Student: The target is the type II secretion system protein GspE N-terminal domain-containing protein from a Planctomycetota bacterium.

Target sequence: MSSFNRTPRPKLGEILIDMGLVTEEQVQQALGVQETTKETLGSIMVDMGCLSDSDFTRTLVMEYQLPYIILENYELDEELASLLSAEFLHSHKLLPFDRIGDTLLCAVTEVPREEILEEITRQTGCKPGLYAASLSEVNRYLSHLAPLKQQVPAEAVDQS

Starting minibinder: MKKKSLKEKIIKKLKKMMELFKNNEIDWEIVLLIFYEITERIDNDKDSSKKEKREITKMMAKIRKQLEKEYEKKNGKSGFSFFYFYFYYR

Folding the sequences together gives this model.
């Protein structure tokens, strides 16, 4: 476990500082906001105006080597959003959008921790295949496909 | 006769990329850069229909899965899990 205390150096905040996109003070301010909101760090920094949506997405692609997806240009399998709870999807800014074989393609705005990936596999039986997507697209699709605390029980909404 | 469609242009580029990757002439970082460039090109193309953009994007996802399997064959682990683990825990 000493290797875990030497966890991977590239925390998102450190990467963004190293790239010259944000300052250490901005990262510390965003971390403080995160303590009270449960939002992802990237979401907070974009909302604060210190980081553009496109720069954030490019960071995910280049530094974490995730493939890039523009969700509007993909024919989503919208039913997959119901495989995981809306709370889970929003907490991790994660949107399942297709399944190819035993791989569940998921749009993300930060790299999830391994236990989150394991939980997806446990609940769905699929291996997550991660794609970096813009914060604005993920938020928009999550609001539409997996609304939080807005819905009455599913049987009242779903008449089939 | 007919102009080459966006799809035909992208298929040609992806085939060349796959050949180079399988021959170890480019690494995974270059593959991701090529996918990134193509994703931006699809989004910015003014002549392609939304349906064509969606078809190409789906094709790219399938090719990505093929390349991950090829990476696994060469390196003995799931390409996606290995790739994520390498950058998260290096």
């Amino acid at each position: 476990m000493s290797s875990f205390n030497r966890t991977p150096r590239p925390k998102l905040g450190e990467i963004l500082i190293d790239m010259g996109l944000v300052t250490e003070e901005q990262v510390q301010q965003a971390l403080g906001v995160q303590e009270t909101t449960k939002e992802t760090l990237g979401s907070i920094m974009v909302d604060m105006g210190c980081l553009s949506d496109s720069d954030f997405t490019r960071t995910l692609v280049m530094e974490y080597q995730l493939p890039y997806i523009i969700l509007e240009n993909y024919e989503l399998d919208e039913e997959l959003a119901s495989l995981l709870s809306a709370e889970f999807l929003h907490s991790h800014k994660l949107l399942p959008f297709d399944r190819i074989g035993d791989t569940l393609l998921c749009a993300v705005t930060e790299v999830p921790r391994e236990e989150i990936l394991e939980e997806i596999t446990r609940q769905t039986g699929c291996k997550p295949g991660l794609y970096a997507a813009s914060l604005s697209e993920v938020n928009r699709y999550l609001s539409h496909l997996a609304p939080l605390k807005q819905q009455v029980p599913a049987e009242a909404v779903d008449q089939s | 006769m007919k102009k080459k469609s966006l799809k035909e242009k992208i298929i040609k580029k992806l085939k060349k990329m796959m050949e180079l990757f399988k021959n170890n002439e480019i690494d995974w970082e270059i593959v991701l850069l090529i996918f990134y460039e193509i994703t931006e090109r699809i989004d910015n193309d003014k002549d392609s229909s939304k349906k064509e953009k969606r078809e190409i994007t789906k094709m790219m996802a399938k090719i990505r899965k093929q390349l991950e399997k090829e990476y696994e064959k060469k390196n003995g682990k799931s390409g996606f899990s290995f790739f994520y683990f390498y950058f998260y825990y290096r």

Tutor: Nothing here is measured; all structures and effects on binding are predictions.

Student: Imagine the starting binder with K53->V and A61->S in helix 3. How does its affinity compare?

Tutor: Predicted affinity is lower. Originally, K53 rests against the target's N73, while A61 grazes the target's Y74, I100, L105 and Y131. Serine may suit that hydrophobic patch poorly, but this design has no reliable placement, and either swap could be responsible.

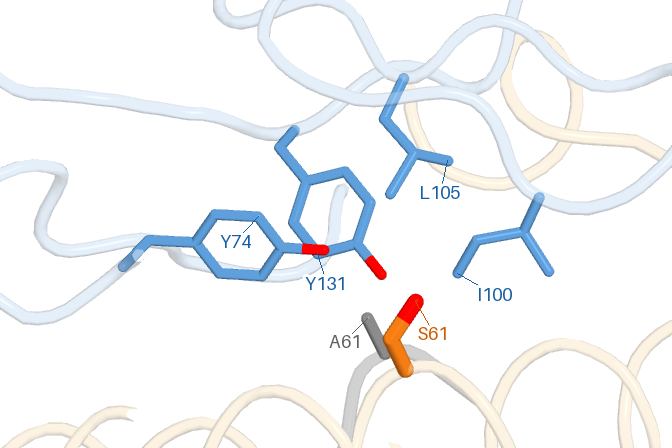
A61->S overlaid on the earlier pose, with the old side chain gray, the new orange, and target Y74, I100, L105 and Y131 blue. Only one of the repeated predictions is pictured each time, with dashes for its possible hydrogen bonds; the discussion ignores those that don't recur across predictions.

Student: Which way does binding move with L32->Q in helix 2 and K58->F in helix 3?

Tutor: Downward, in the prediction. L32 lies against the target's Q65 and P67, and K58 forms a salt bridge with the target's D98. The new contacts are uncertain, but glutamine is more polar and phenylalanine cannot keep that bridge.

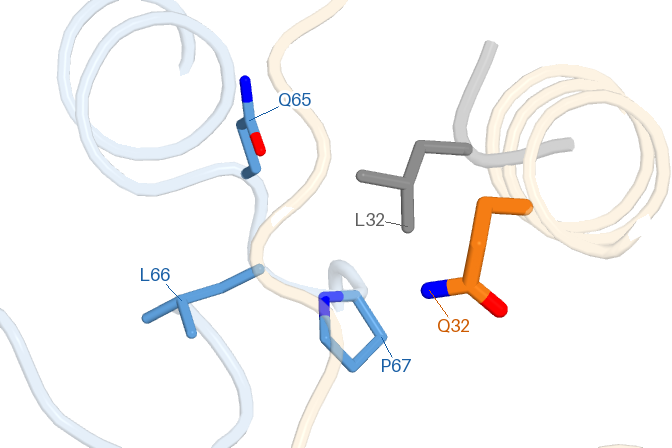
L32->Q beside target Q65, L66 and P67.

Student: Do R54->I in helix 3 and F80->A in helix 4 improve affinity?

Tutor: No, predicted affinity is steady. Isoleucine still touches the target's N73, Y74 and E75 but loses arginine's hydrogen bond to the target's E72 backbone. Alanine gives up packing against target P128. A new hydrogen bond from binder E40 to target Y68 may compensate.

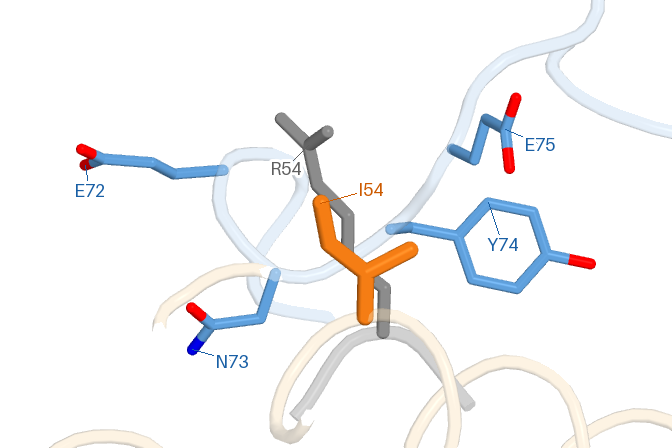
R54->I beside target E72 through E75.

Student: With W28->Y in helix 2 and Y89->N in the tail, would the binder hold more firmly?

Tutor: No, about as firmly, by prediction. Neither side chain at 28 makes lasting contact, and losing Y89's contact with target P8 appears to cost little.

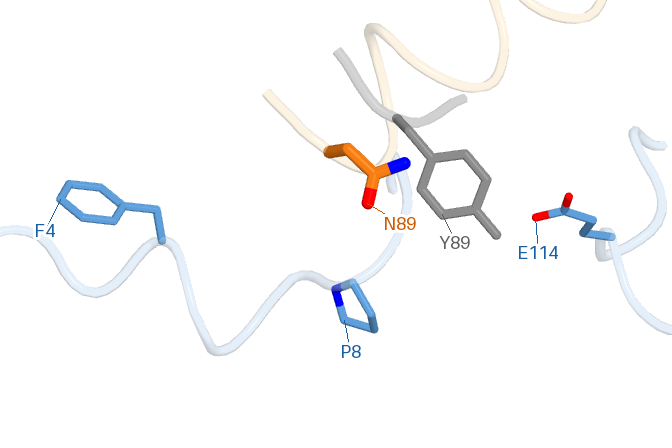
Y89->N with target F4, P8 and E114.

Student: How does a design with T57->I in helix 3 and F83->M in helix 4 compare?

Tutor: Its computed affinity is lower, and its placement unclear. T57 hydrogen-bonds to the target's N73 backbone, while F83 only brushes target L66. Isoleucine lacks threonine's hydroxyl, a plausible but unproven cause.

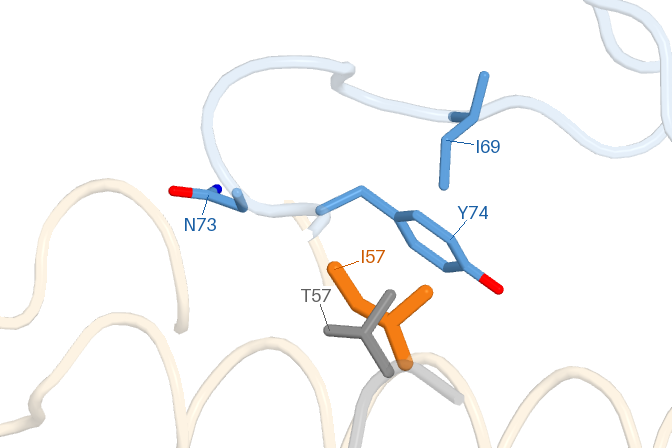
T57->I beside target I69, N73 and Y74.

Student: Where does binding go with A61->Y and Y89->L?

Tutor: Down, the model predicts, with no dependable bound structure. Y89's contact with target P8 seemed dispensable earlier, so perhaps tyrosine is too large for alanine's place by the hydrophobic patch.

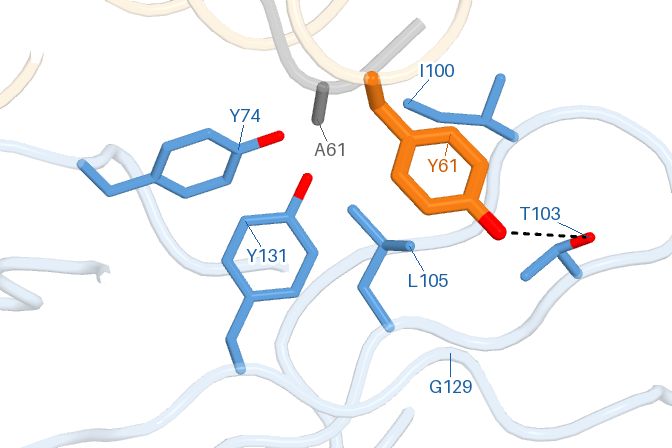
A61->Y among target Y74, I100, L105 and Y131.

Student: Does affinity improve with D43->E in helix 2 and R54->Q?

Tutor: No, predicted affinity drops. D43 hydrogen-bonds to target N73, and R54 to the target's E72 backbone. Changing both side chains' reach may disturb their hold on this loop, though the new arrangement is unresolved.

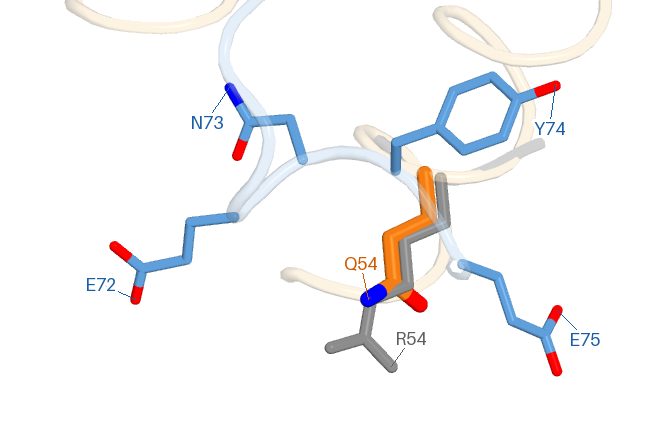
R54->Q beside target E72 through E75.

Student: Would swapping the binder's E72->D in helix 3 and R90->I at its end give a firmer hold?

Tutor: No, a looser one is expected, with no clear docking position. Binder E72 only skims target K127, and R90 target P10, so the contacts don't explain this.

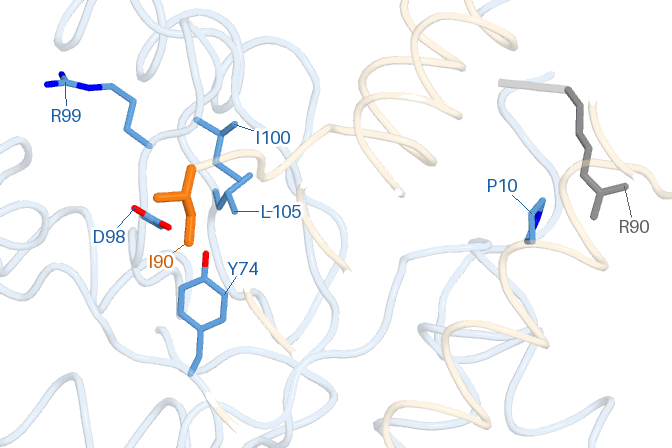
R90->I overlaid on the earlier pose, with target P10, Y74, D98 and I100.

Student: Suppose the binder carries R64->K and E72->A, both in helix 3. How does it compare?

Tutor: Modelled affinity is comparable, so the start remains the best design so far. Lysine keeps arginine's charge and its contact with target P67, and also reaches target Y131. Alanine loses only a faint touch on target K127.

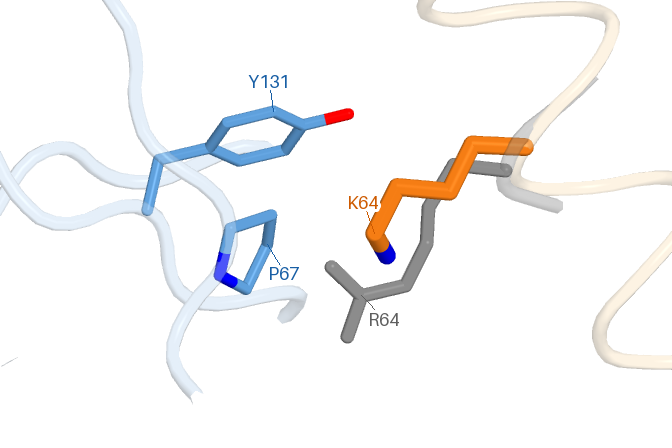
R64->K beside target P67 and Y131.

Student: Which direction does binding take with W28->Y and A61->V?

Tutor: Sharply upward, in the prediction. This becomes the best design so far, and both swaps carry forward. Where alanine hardly reached, valine packs against the target's Y74 and Y131, although binder K65 loses its salt bridge to target D102. Position 28 still makes no stable contact, and W28->Y appeared earlier in a neutral pair. That suggests valine fills a small hydrophobic gap, though it is never tried alone.

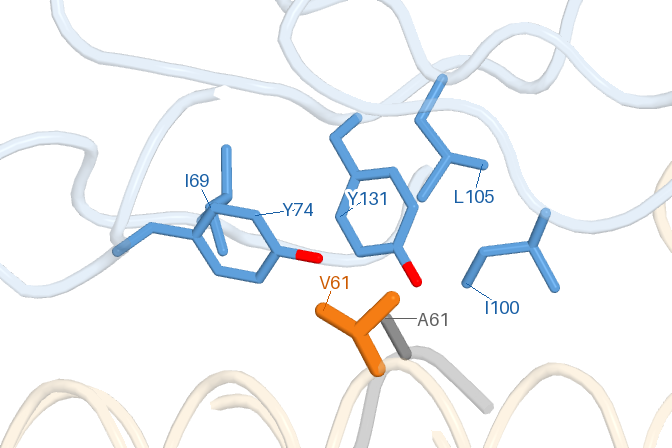
A61->V among target I69, Y74, I100, L105 and Y131.

Student: Do K65->R in helix 3 and Y88->V in the tail improve on that?

Tutor: No, computed affinity holds level. Arginine keeps lysine's contacts with target I100 and T103 and restores the bridge to target D102. Valine, like tyrosine, touches target Y64, and adds target R9. The extra contacts bring no evident gain.

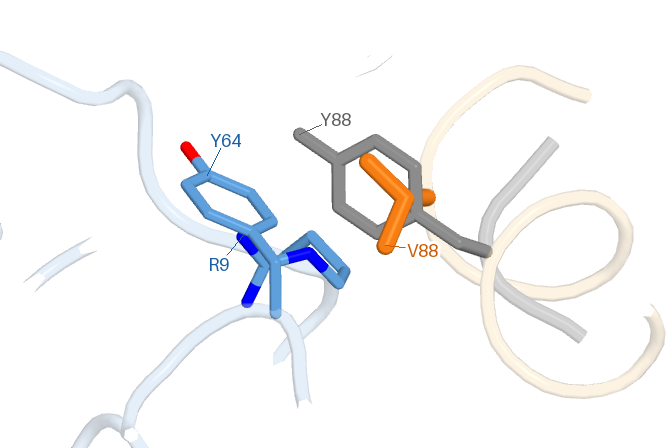
Y88->V beside target R9 and Y64.

Student: Would the binder grip more firmly with its V61->F and R64->K?

Tutor: No, far less firmly, by prediction, and it cannot be placed reliably. Valine fits against target Y74 and Y131, with R64 alongside on target P67 and Y131. Since R64->K was tolerated in an earlier pair, crowding by the ring seems likelier, echoing tyrosine at 61.

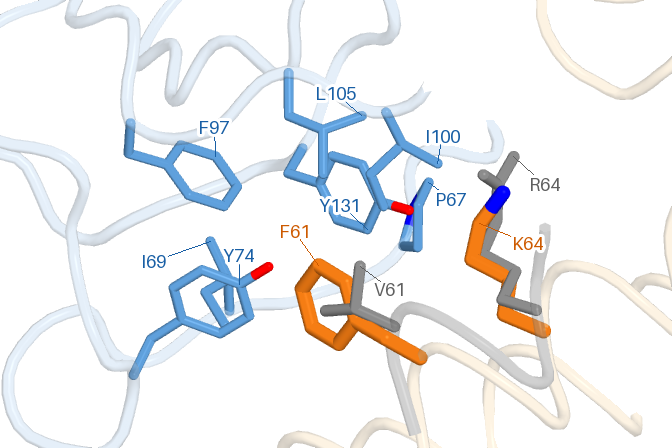
V61->F and R64->K with target P67, Y74, I100 and Y131.

Student: Picture the best design so far with R54->L and T57->H. How is its affinity?

Tutor: Much lower, as modelled. R54 and T57 hydrogen-bond to the target's backbone at E72 and N73, respectively; their replacements' contacts are unknown. Position 54 has accepted isoleucine, so histidine may fit poorly where the small threonine sits.

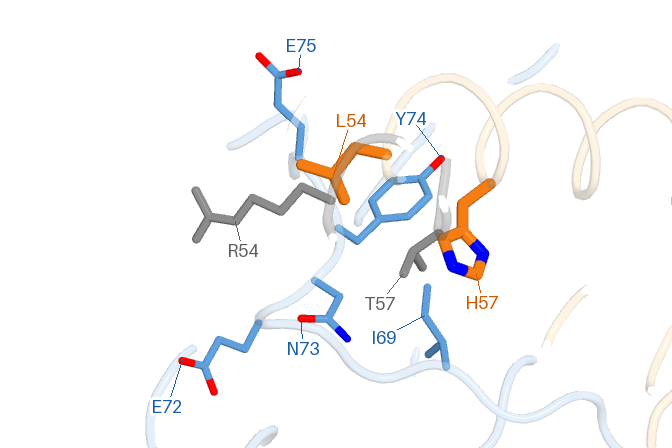
R54->L and T57->H beside target I69 and E72 through E75.

Student: Which way does binding move with K58->N and R64->L?

Tutor: It is predicted to stay flat. The binder shifts, and asparagine trades lysine's bridge to target D98 for a hydrogen bond to the target's E75 backbone. Leucine covers target P67 and Y131 as arginine did, suggesting that packing matters more than charge at 64.

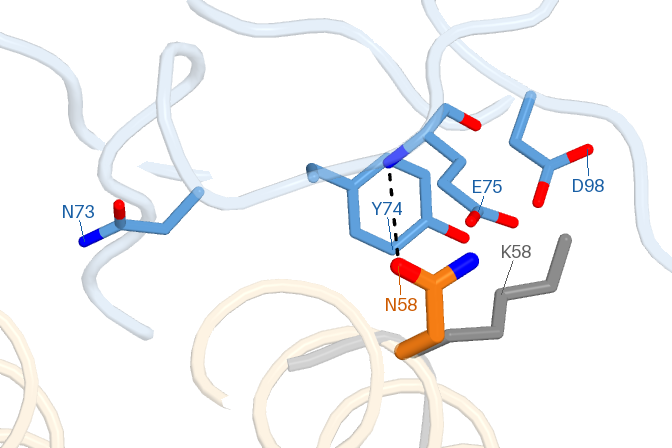
K58->N with target N73, Y74, E75 and D98.

Student: Do T39->W in helix 2 and K53->N raise affinity?

Tutor: No, predicted affinity falls steeply, leaving no trustworthy pose. T39 nestles against target Y68 and I70, where tryptophan may be too bulky. Disturbing K53's contact with target N73 could also contribute.

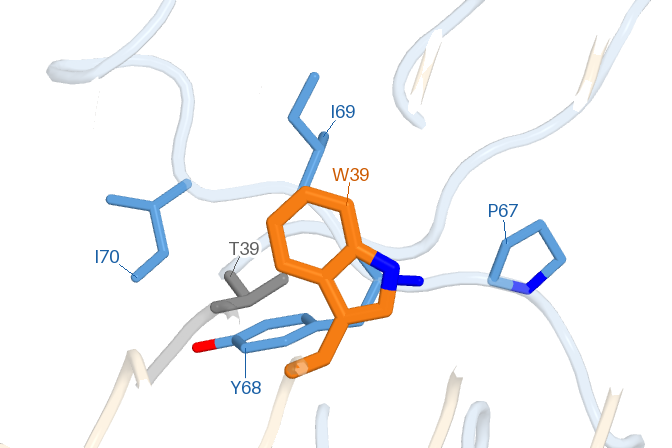
T39->W beside target P67 through I70.

Student: With L32->I and F35->E in helix 2, would it hold more firmly?

Tutor: Yes, more firmly, the model predicts, and both swaps join the best design so far. Isoleucine keeps leucine's contacts with target Q65 and P67 and adds the target's V61 and L66. F35 had no lasting contact, and glutamate just grazes target P67. Binder Y28 now meets target Q65 and hydrogen-bonds to its backbone, while binder Y84 leaves target V111. Isoleucine's branching may fit this surface better, but neither swap can be credited alone.

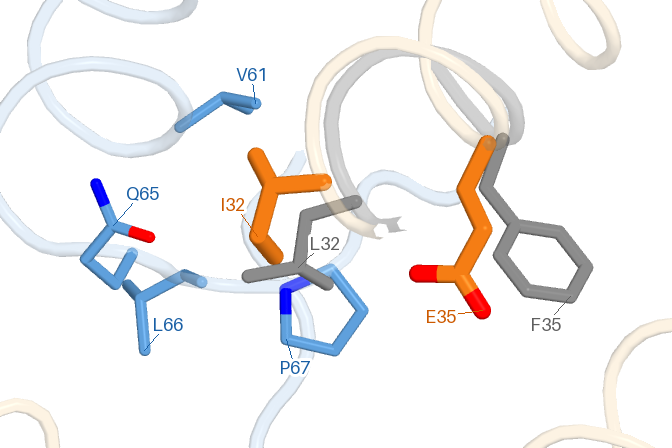
L32->I and F35->E beside target V61, Q65, L66 and P67.

Student: How does that design compare once T39->I and, in the tail, Y86->W are added?

Tutor: Expected affinity is roughly unchanged. Isoleucine sits on target Y68 and I70 as threonine did, and neither residue at 86 engages steadily. Elsewhere, gains and losses may cancel: binder F80 picks up target P128, for example, while Y28 loses its hydrogen bond.

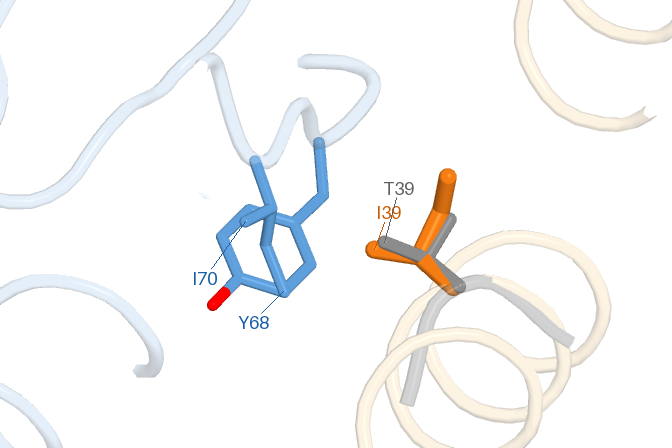
T39->I beside target Y68 and I70.

Student: Where does binding go with E40->L in helix 2 and R54->N?

Tutor: Nowhere, in the prediction. Leucine mostly loses glutamate's contact with target Y68. The binder shifts, and asparagine bonds to the target's backbone at Y74 instead of E72. Binder K50 takes over the vacated bond, perhaps compensating.

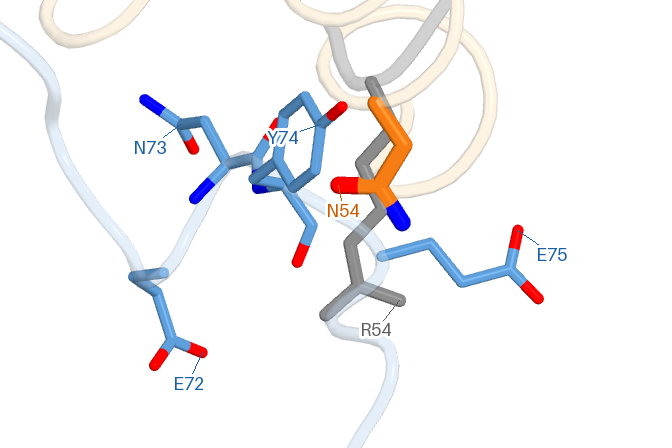
R54->N beside target E72 through E75.

Student: Which design is best overall?

Tutor: The one carrying W28->Y, L32->I, F35->E and A61->V, predicted to bind far better than the start, with a confidently modelled interface.

Final sequence: MKKKSLKEKIIKKLKKMMELFKNNEIDYEIVILIEYEITERIDNDKDSSKKEKREITKMMVKIRKQLEKEYEKKNGKSGFSFFYFYFYYR

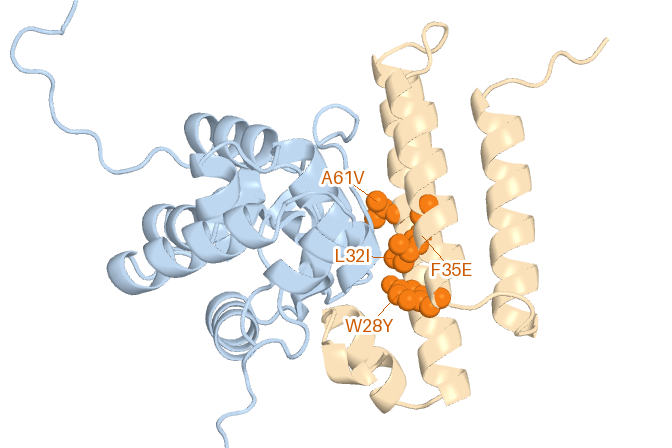
The final complex, with the target pale blue, the binder pale orange and the changed side chains as orange spheres.

Student: What does this target want from a binder?

Tutor: The predictions favor two closely fitted helices. On helix 2, Y28 and I32 meet the target around Q65, Y36 lies across the target's R58, V61, M62 and Y68, and a compact threonine or isoleucine at 39 covers target Y68 and I70. D43 hydrogen-bonds to target N73.

On helix 3, they favor valine at 61 against target Y74 and Y131, and threonine at 57 bonding to the target's N73 backbone. K53 seems worth keeping, since both designs replacing it fare worse. Positions 54, 58 and 64 accept some replacements that preserve packing, and no tail swap comes with a gain.

They disfavor designs with rings at 39, 57, 58 or 61, serine at 61, or glutamine at 32. Because every swap comes paired, these preferences remain inferences.